Interviewer: The target is a YfbM family protein from Paenibacillus. What is the site like?

Designer: It spans helices, strands and loops, mixing acidic side chains with aromatic and other hydrophobic ones. Our 63-residue minibinder faces it mainly with its first and third helices.

Interviewer: Here is the target sequence: MGMIGQYVAMPNEFIVKLAEGSLLLNDVDLQKYEELDIDKSWEGIHFWLTEELNDGEPPQGYVVPLRDEQYLDFGSFGAFYLFVEQVKEAAVYLEGVTEDELKERYDFQTMVEEQIYPLVEGDEQQEFYDYLKVNLDEIGRFYAKSVAEGKGIVFYIF

And the starting binder: QLPPSPDDPGYQARQLIRKFKKNPQNEEIEKRIREKLPKIEDEDQRGYLERLLNSVVRKKKRQ

Here is the predicted structure of the unmutated complex.
């Protein structure tokens, strides 16, 4: 039981069709495409980079896509798409950001106050940072590969 | 899988939250969302949508 975040990379032409509504995500065989599972880290990473629970200013807001304007009806939590150009903006950001900058913006106390999923009482600040950072690095690699292959992204929680 | 039913309380709450973000001073929209939250059977979905709502409410108090 829990909320797992997953990325799927697909040719950008399919992302365009999803955005136009000429392709429905429920009709796509998602198992055909390369995927990345970031476990429960999606809300923490998004808040870490944007200070928001959804949307968020680009390019940081593209790292865990939760944008209302790019929402798709899918499952209980919805899905969110990014065009390859948006994935590239996030990939460039992740390539350039230093760990010192990431540590500086990391605000564990505010995350506790905001009840960031999946924090519970007793969670340790450094352990949660490390958990988010491992998954953030995975996103960076996944985005770089997707861009190189001309692919956009669909993200969803399941 | 078909899209969620228009009558599904989780779907309805999410659509209301999107409207509320565009007009966060409208207390009637907030009230409608809070009436729908308890009807959502999935605890994870209910919790997530409640956090989204509370975030909007907190930000309007800062402005």
């Amino acid at each position: 039981m829990g909320m797992i975040g997953q990325y799927v990379a697909m040719p950008n032409e399919f992302i365009v069709k999803l955005a136009e509504g000429s392709l429905l995500l429920n009709d796509v065989d998602l198992q055909k495409y390369e995927e990345l599972d970031i476990d429960k880290s999606w809300e923490g990473i998004h808040f870490w980079l944007t200070e928001e629970l959804n949307d968020g200013e680009p390019p940081q807001g593209y790292v865990v896509p939760l944008r209302d304007e790019q929402y798709l009806d899918f499952g209980s939590f919805g899905a969110f798409y990014l065009f390859v150009e948006q994935v590239k903006e996030a990939a460039v950001y992740l390539e350039g950001v230093t760990e010192d900058e990431l540590k500086e913006r990391y605000d564990f106390q505010t995350m506790v106050e905001e009840q960031i999923y999946p924090l519970v009482e007793g969670d340790e600040q450094q352990e949660f940072y490390d958990y988010l950072k491992v998954n953030l690095d995975e996103i960076g690699r996944f985005y770089a590969k997707s861009v190189a292959e001309g692919k956009g992204i669909v993200f969803y929680i399941f | 899988q078909l899209p969620p039913s228009p009558d599904d309380p989780g779907y309805q709450a999410r659509q209301l939250i999107r409207k509320f973000k565009k007009n966060p001073q409208n207390e009637e929209i907030e009230k409608r969302i809070r009436e729908k939250l308890p009807k959502i059977e999935d605890e994870d979905q209910r919790g997530y949508l409640e956090r989204l709502l509370n975030s909007v409410v907190r930000k309007k108090k800062r402005q």

Designer: All structures and binding effects here are computed and would need experiments to confirm them. Each trial alters the baseline, meaning the best design so far.

Interviewer: What does P3A in the binder do to affinity?

Designer: It leaves predicted affinity about the same. Proline in this binder loop only grazes target N26, as does alanine. Binder Q15 gains a hydrogen bond to target Y71, without evident benefit.

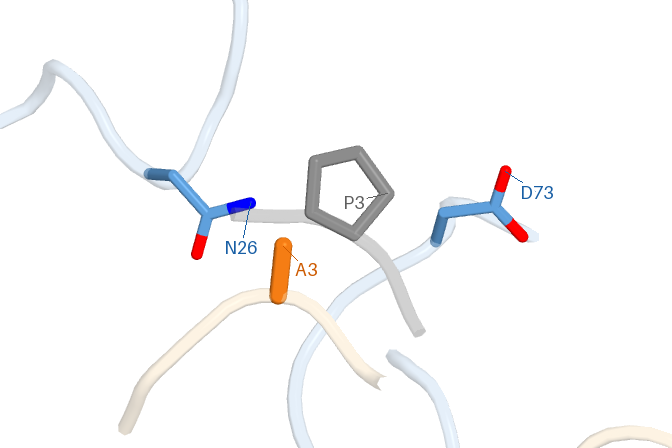
P3A near target N26 and D73, with the old side chain gray, the new one orange and target residues blue. Dashes in these pictures mark polar contacts in a single prediction; only those that persist from model to model count as bonds in the text.

Interviewer: Would the design bind better or worse after P3L?

Designer: Neither, it is expected to be similar. Leucine rests more fully against target N26, and binder Q15 again bonds to target Y71, but the extra contact seems to matter little. Proline stays.

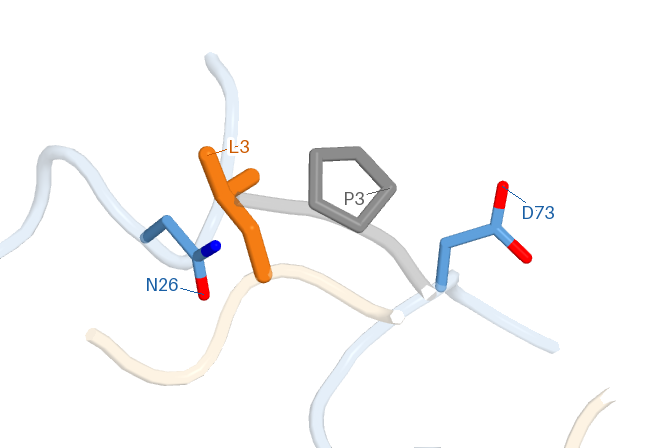
P3L beside target N26 and D73.

Interviewer: Does L52N make the binder stick better?

Designer: No, modelled binding stays roughly where it was. Leucine in the third helix lies against target L53 and N54, whereas asparagine hydrogen-bonds to that N54. Binder Q15 also bonds to target Y71, and binder R18 forms a salt bridge with target D68. Polar contacts may offset the lost packing. The baseline stands.

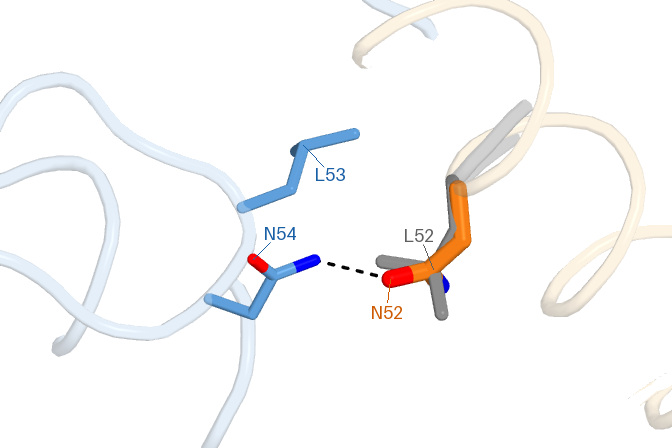
L52N with target L53 and N54.

Interviewer: What does R51Y do to affinity?

Designer: It reduces predicted affinity sharply. Arginine in the third helix makes a salt bridge with target E43 and leans on target Q115. With tyrosine, the binder cannot be placed reliably, so losing the charge pair is only a likely explanation. Arginine stays.

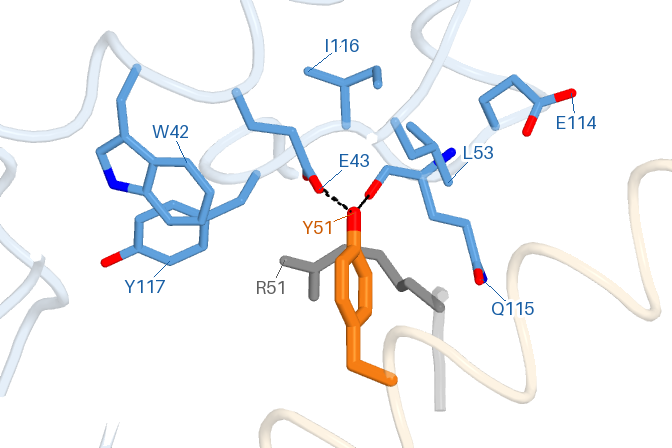
R51Y among target W42, E43, E114 and Q115.

Interviewer: Is binding better or worse after Q1R?

Designer: Neither, by prediction. Both side chains merely brush target N26 from the binder's tip. Binder P4 gains contact with target G75, and binder Q15 bonds to target Y71, but the change is not kept.

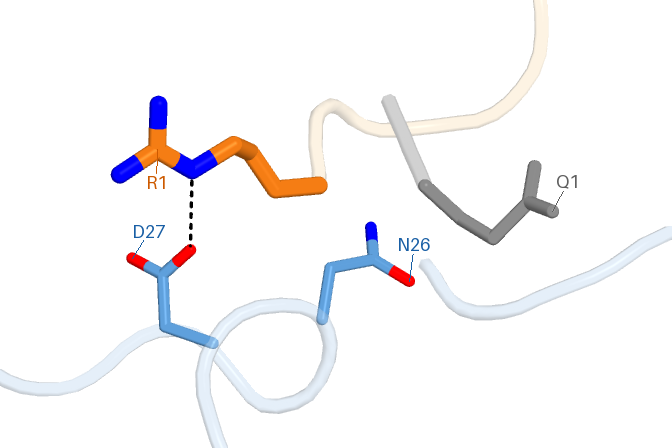
Q1R near target N26 and D27.

Interviewer: Does D44W strengthen the hold on the target?

Designer: No, it makes computed binding far worse and is dropped. Aspartate in the third helix sits against target M3. Tryptophan yields no trustworthy arrangement of the complex. Its double ring may not fit, though there are no contacts to confirm that.

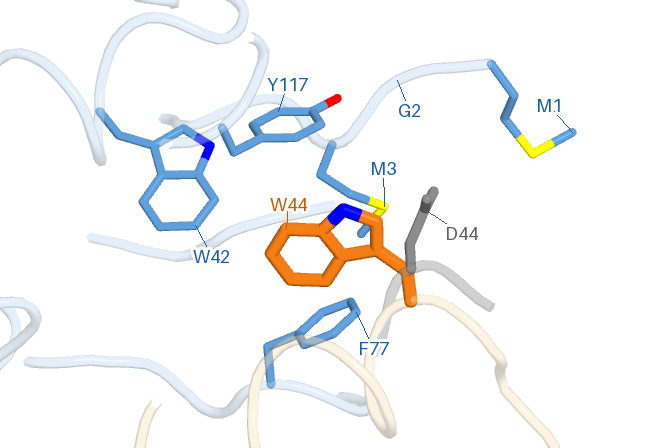
D44W among target M3, W42, F77 and Y117.

Interviewer: How does E50K affect affinity?

Designer: It leaves expected affinity essentially alone. Neither side chain at this third-helix position touches the target consistently, which probably explains why reversing the charge is tolerated. The bond from binder Q15 to target Y71 appears again, and the baseline is unchanged.

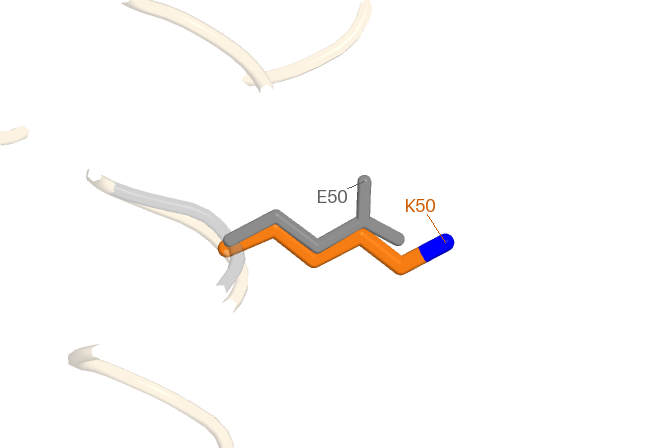
E50K, with no target residue close enough to draw.

Interviewer: Would R51E bind better or worse?

Designer: Far worse, the prediction says, so it is discarded. No dependable placement emerges. Glutamate would put a negative charge where arginine pairs with target E43, with target E114 nearby. Together with the tyrosine result, this suggests the acidic patch favors a positive partner.

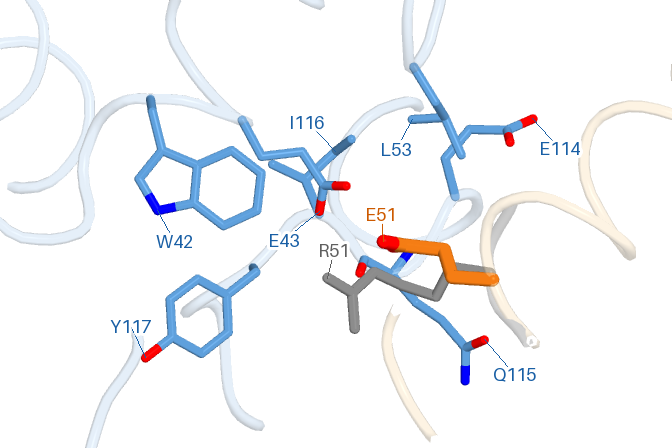
R51E among target E43, E114, Q115 and Y117.

Interviewer: Does D44F help the binder stick?

Designer: No, predicted binding hardly moves. Phenylalanine keeps aspartate's contact with target M3 and adds target W42, F77 and Y117. Elsewhere, binder P4 meets target D73, binder R18 pairs with target E69, and binder Y48 reaches target E43. This ring apparently fits, but more contact need not mean a better design. Aspartate stays.

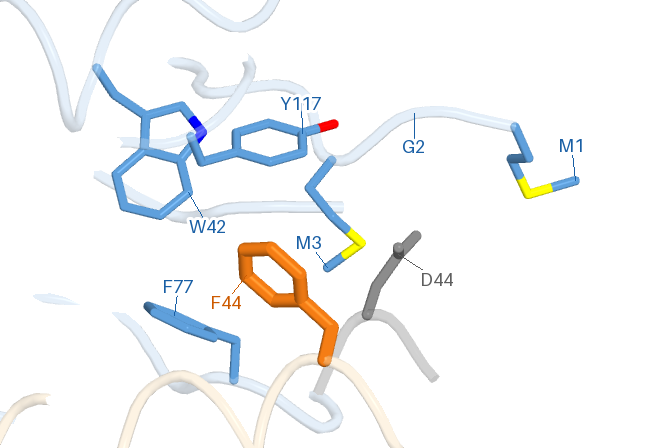
D44F with target M3, W42, F77 and Y117.

Interviewer: What happens to affinity with Q45K?

Designer: It rises greatly in the prediction, making this the new baseline. Glutamine in the third helix hydrogen-bonds to the backbone of target S76 and lies against target F77. Lysine keeps only the latter contact. Meanwhile, binder Y11 gains packing and a hydrogen bond with target D73, and binder P4 meets target G75. The binder may settle better along this loop. Positive charge may also suit the acidic target, although the lysine shows no salt bridge.

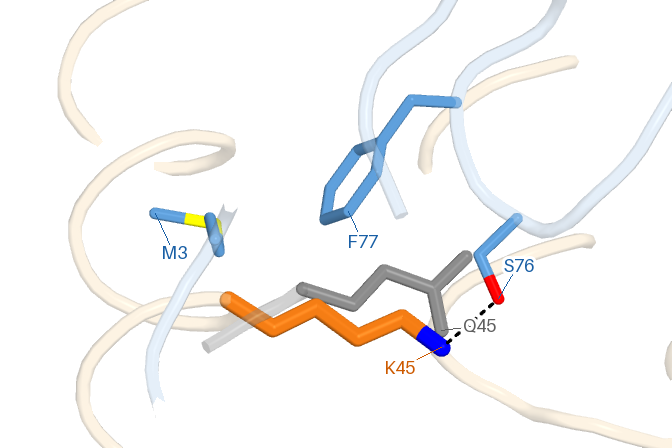
Q45K beside target M3, S76 and F77.

Interviewer: From that baseline, is Y11N better or worse?

Designer: Much worse, as modelled. Tyrosine in the first helix rests on target D73 and hydrogen-bonds to it, while the shorter asparagine only skims that loop. Binder R14 loses its baseline contacts with target D68 and F77, and binder Q15 its bond to target Y71. New bonds from binder R18 and K45 to the target backbone apparently cannot compensate. Tyrosine stays.

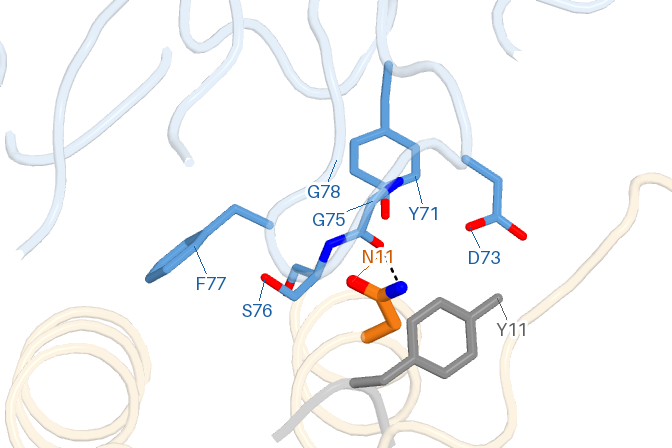
Y11N near target Y71, D73, G75 and S76.

Interviewer: Does Q1N improve binding?

Designer: No, computed binding is about level, so the baseline holds. Glutamine now just grazes target F158, and asparagine has no lasting contact. Binder K21 loses its hydrogen bond to target N54 at little apparent cost.

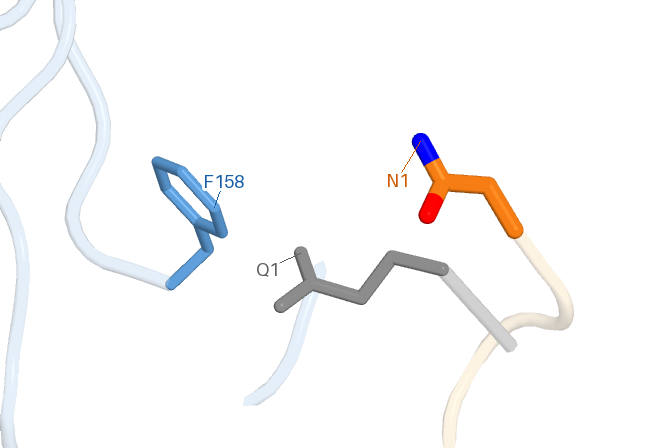
Q1N near target F158.

Interviewer: What does Y11H do to affinity?

Designer: It lowers predicted affinity steeply and is set aside. Histidine scarcely reaches target D73 and G75, and binder R14 comes away from target F77. A smaller polar ring seems no substitute for tyrosine's reach and hydrogen bond to target D73.

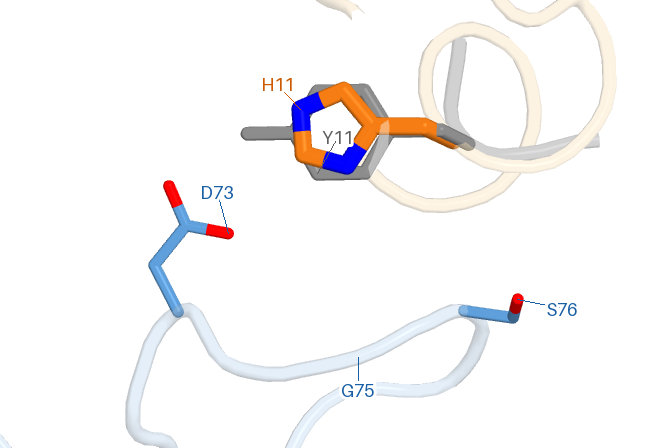
Y11H beside target D73, G75 and S76.

Interviewer: Would the binder do better or worse with R18E?

Designer: Far worse, by prediction. Both side chains lie against target Y71 from the first helix, but glutamate brings negative charge near target D68. Repulsion may explain why binder R14 loses its salt bridge there and binder K21 lets go of target N54 and D55. Binder K59 does gain a bond to target N54. The change is dropped.

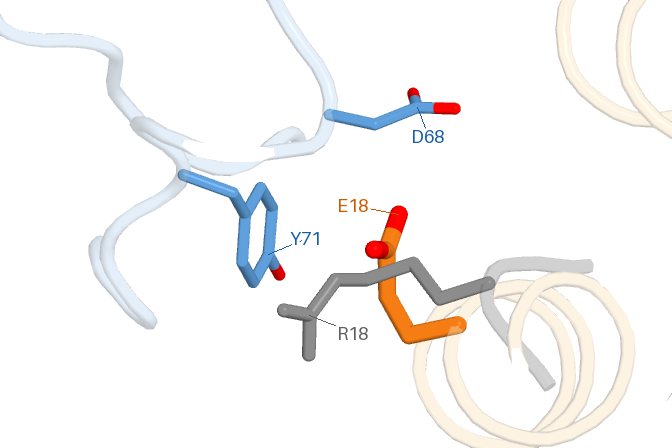
R18E with target D68 and Y71.

Interviewer: Does Y48L make it stick better?

Designer: No, it makes modelled binding worse. Tyrosine in the third helix nestles against target M3, W42, E43 and F77. Leucine keeps the hydrophobic partners but loses target E43, while binder Q1 picks up target F74. The broader ring probably fills this surface better, and it stays.

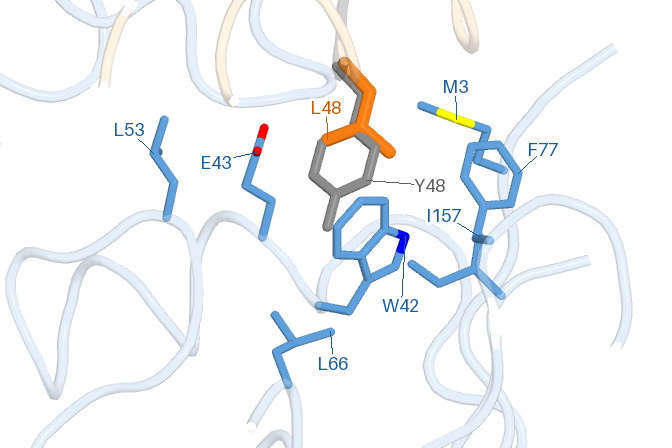
Y48L among target M3, W42, E43 and F77.

Interviewer: How does affinity respond to L52W?

Designer: It is predicted to fall a long way, so leucine remains. Tryptophan touches and hydrogen-bonds to target N54 but gives up target L53. Contacts shift along the binder's first helix too: Y11 loses packing with target D73, Q15 loses target Y71, R14 trades target D68 for Y71, and R18 pairs with target D68. The bulk may disturb how the binder sits.

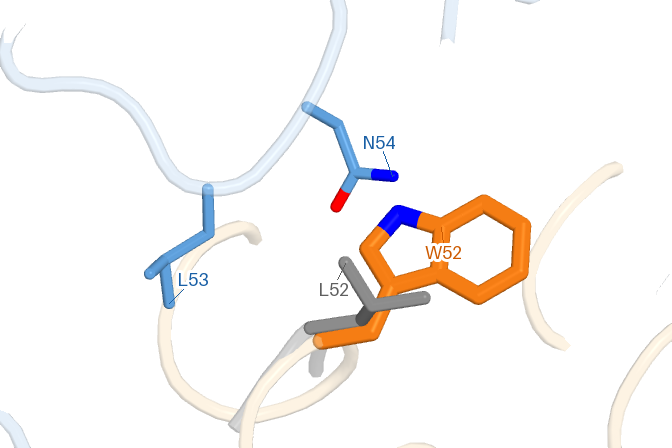
L52W beside target L53 and N54.

Interviewer: Better or worse after R18W?

Designer: Much worse, as computed. Tryptophan swaps arginine's contact with target Y71 for packing and a hydrogen bond at target D68. Binder R14 loses target D68 and F77, and binder P4 shifts from target G75 to D73. Both replacements remove a positive charge and disrupt neighboring contacts, which may be why arginine fares better. It stays.

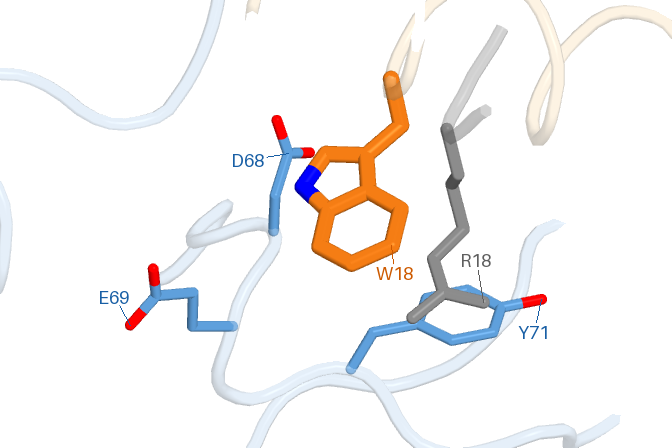
R18W near target D68, E69 and Y71.

Interviewer: Does R14Y tighten binding?

Designer: Yes, it improves predicted binding and joins the baseline. Arginine in the first helix pairs with target D68 and touches target F77. Tyrosine gives up the salt bridge, lies against target Y71 and F77, and hydrogen-bonds to the latter's backbone. Binder Y11 also meets target S76, and binder D44 bonds to target Y117. A ring with a polar tip seems well suited to these aromatic neighbors.

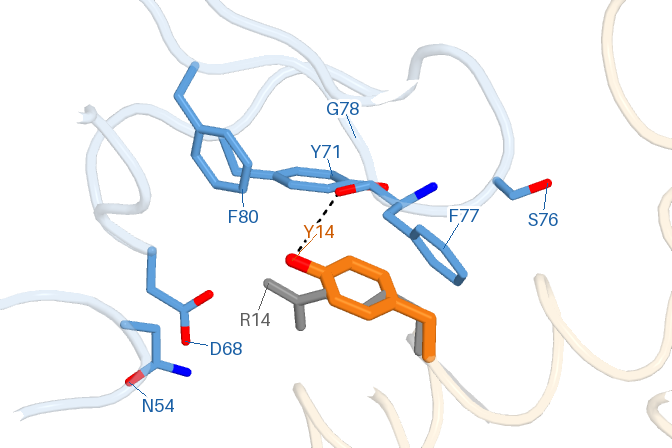
R14Y among target D68, Y71 and F77.

Interviewer: What does D44L do to affinity?

Designer: It cuts expected affinity heavily and is not kept. Leucine retains packing with target M3 and Y117 and adds target G2, but cannot make aspartate's hydrogen bond to target Y117. Binder Y11 loses its bond to target D73 and contact with target S76, and binder P4 leaves target G75. These losses seem to outweigh new polar contacts with target D68 and E69.

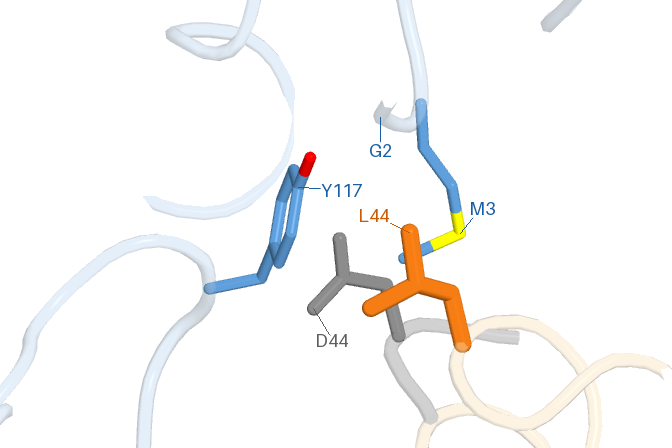
D44L beside target G2, M3 and Y117.

Interviewer: Which design is best overall?

Designer: The one carrying Q45K and R14Y, predicted to bind far better than the start, with a confidently modelled interface: QLPPSPDDPGYQAYQLIRKFKKNPQNEEIEKRIREKLPKIEDEDKRGYLERLLNSVVRKKKRQ

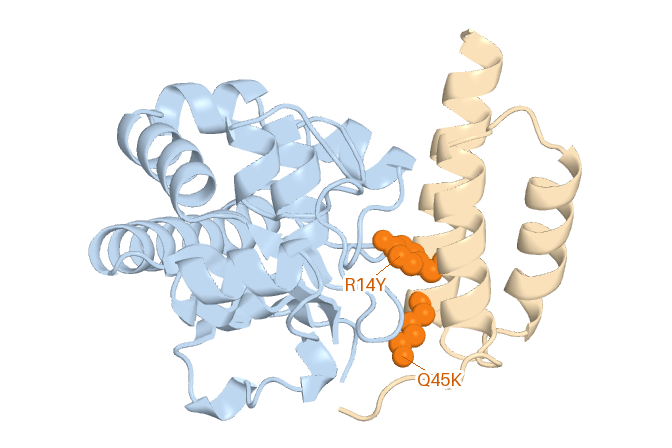
The final complex, with the target pale blue, the binder pale orange and the Q45K and R14Y side chains as orange spheres.

Interviewer: So what does this target want from a binder?

Designer: The predictions favor close engagement of the target loop around Y71, D73 and F77, using tyrosines at binder positions 11 and 14 for packing and hydrogen bonds, and lysine at 45. They favor another tyrosine at binder 48, against target M3, W42, E43 and F77. They also favor arginines at binder 18 and 51, facing target D68 and E43. Binder K21, R58 and K59 form further salt bridges, though no trial tests them directly.

In the binder, the predictions argue against smaller side chains at 11, leucine at 48, and acidic or aromatic replacements at 18 and 51. Position 52 suits something modest in size, leucine or asparagine rather than tryptophan. Aspartate suits 44, where phenylalanine is tolerated in the starting design but tryptophan and, on a later baseline, leucine fare badly, so size alone is no guide. The changes tried at 1, 3 and 50, with little hold on the target, make little predicted difference.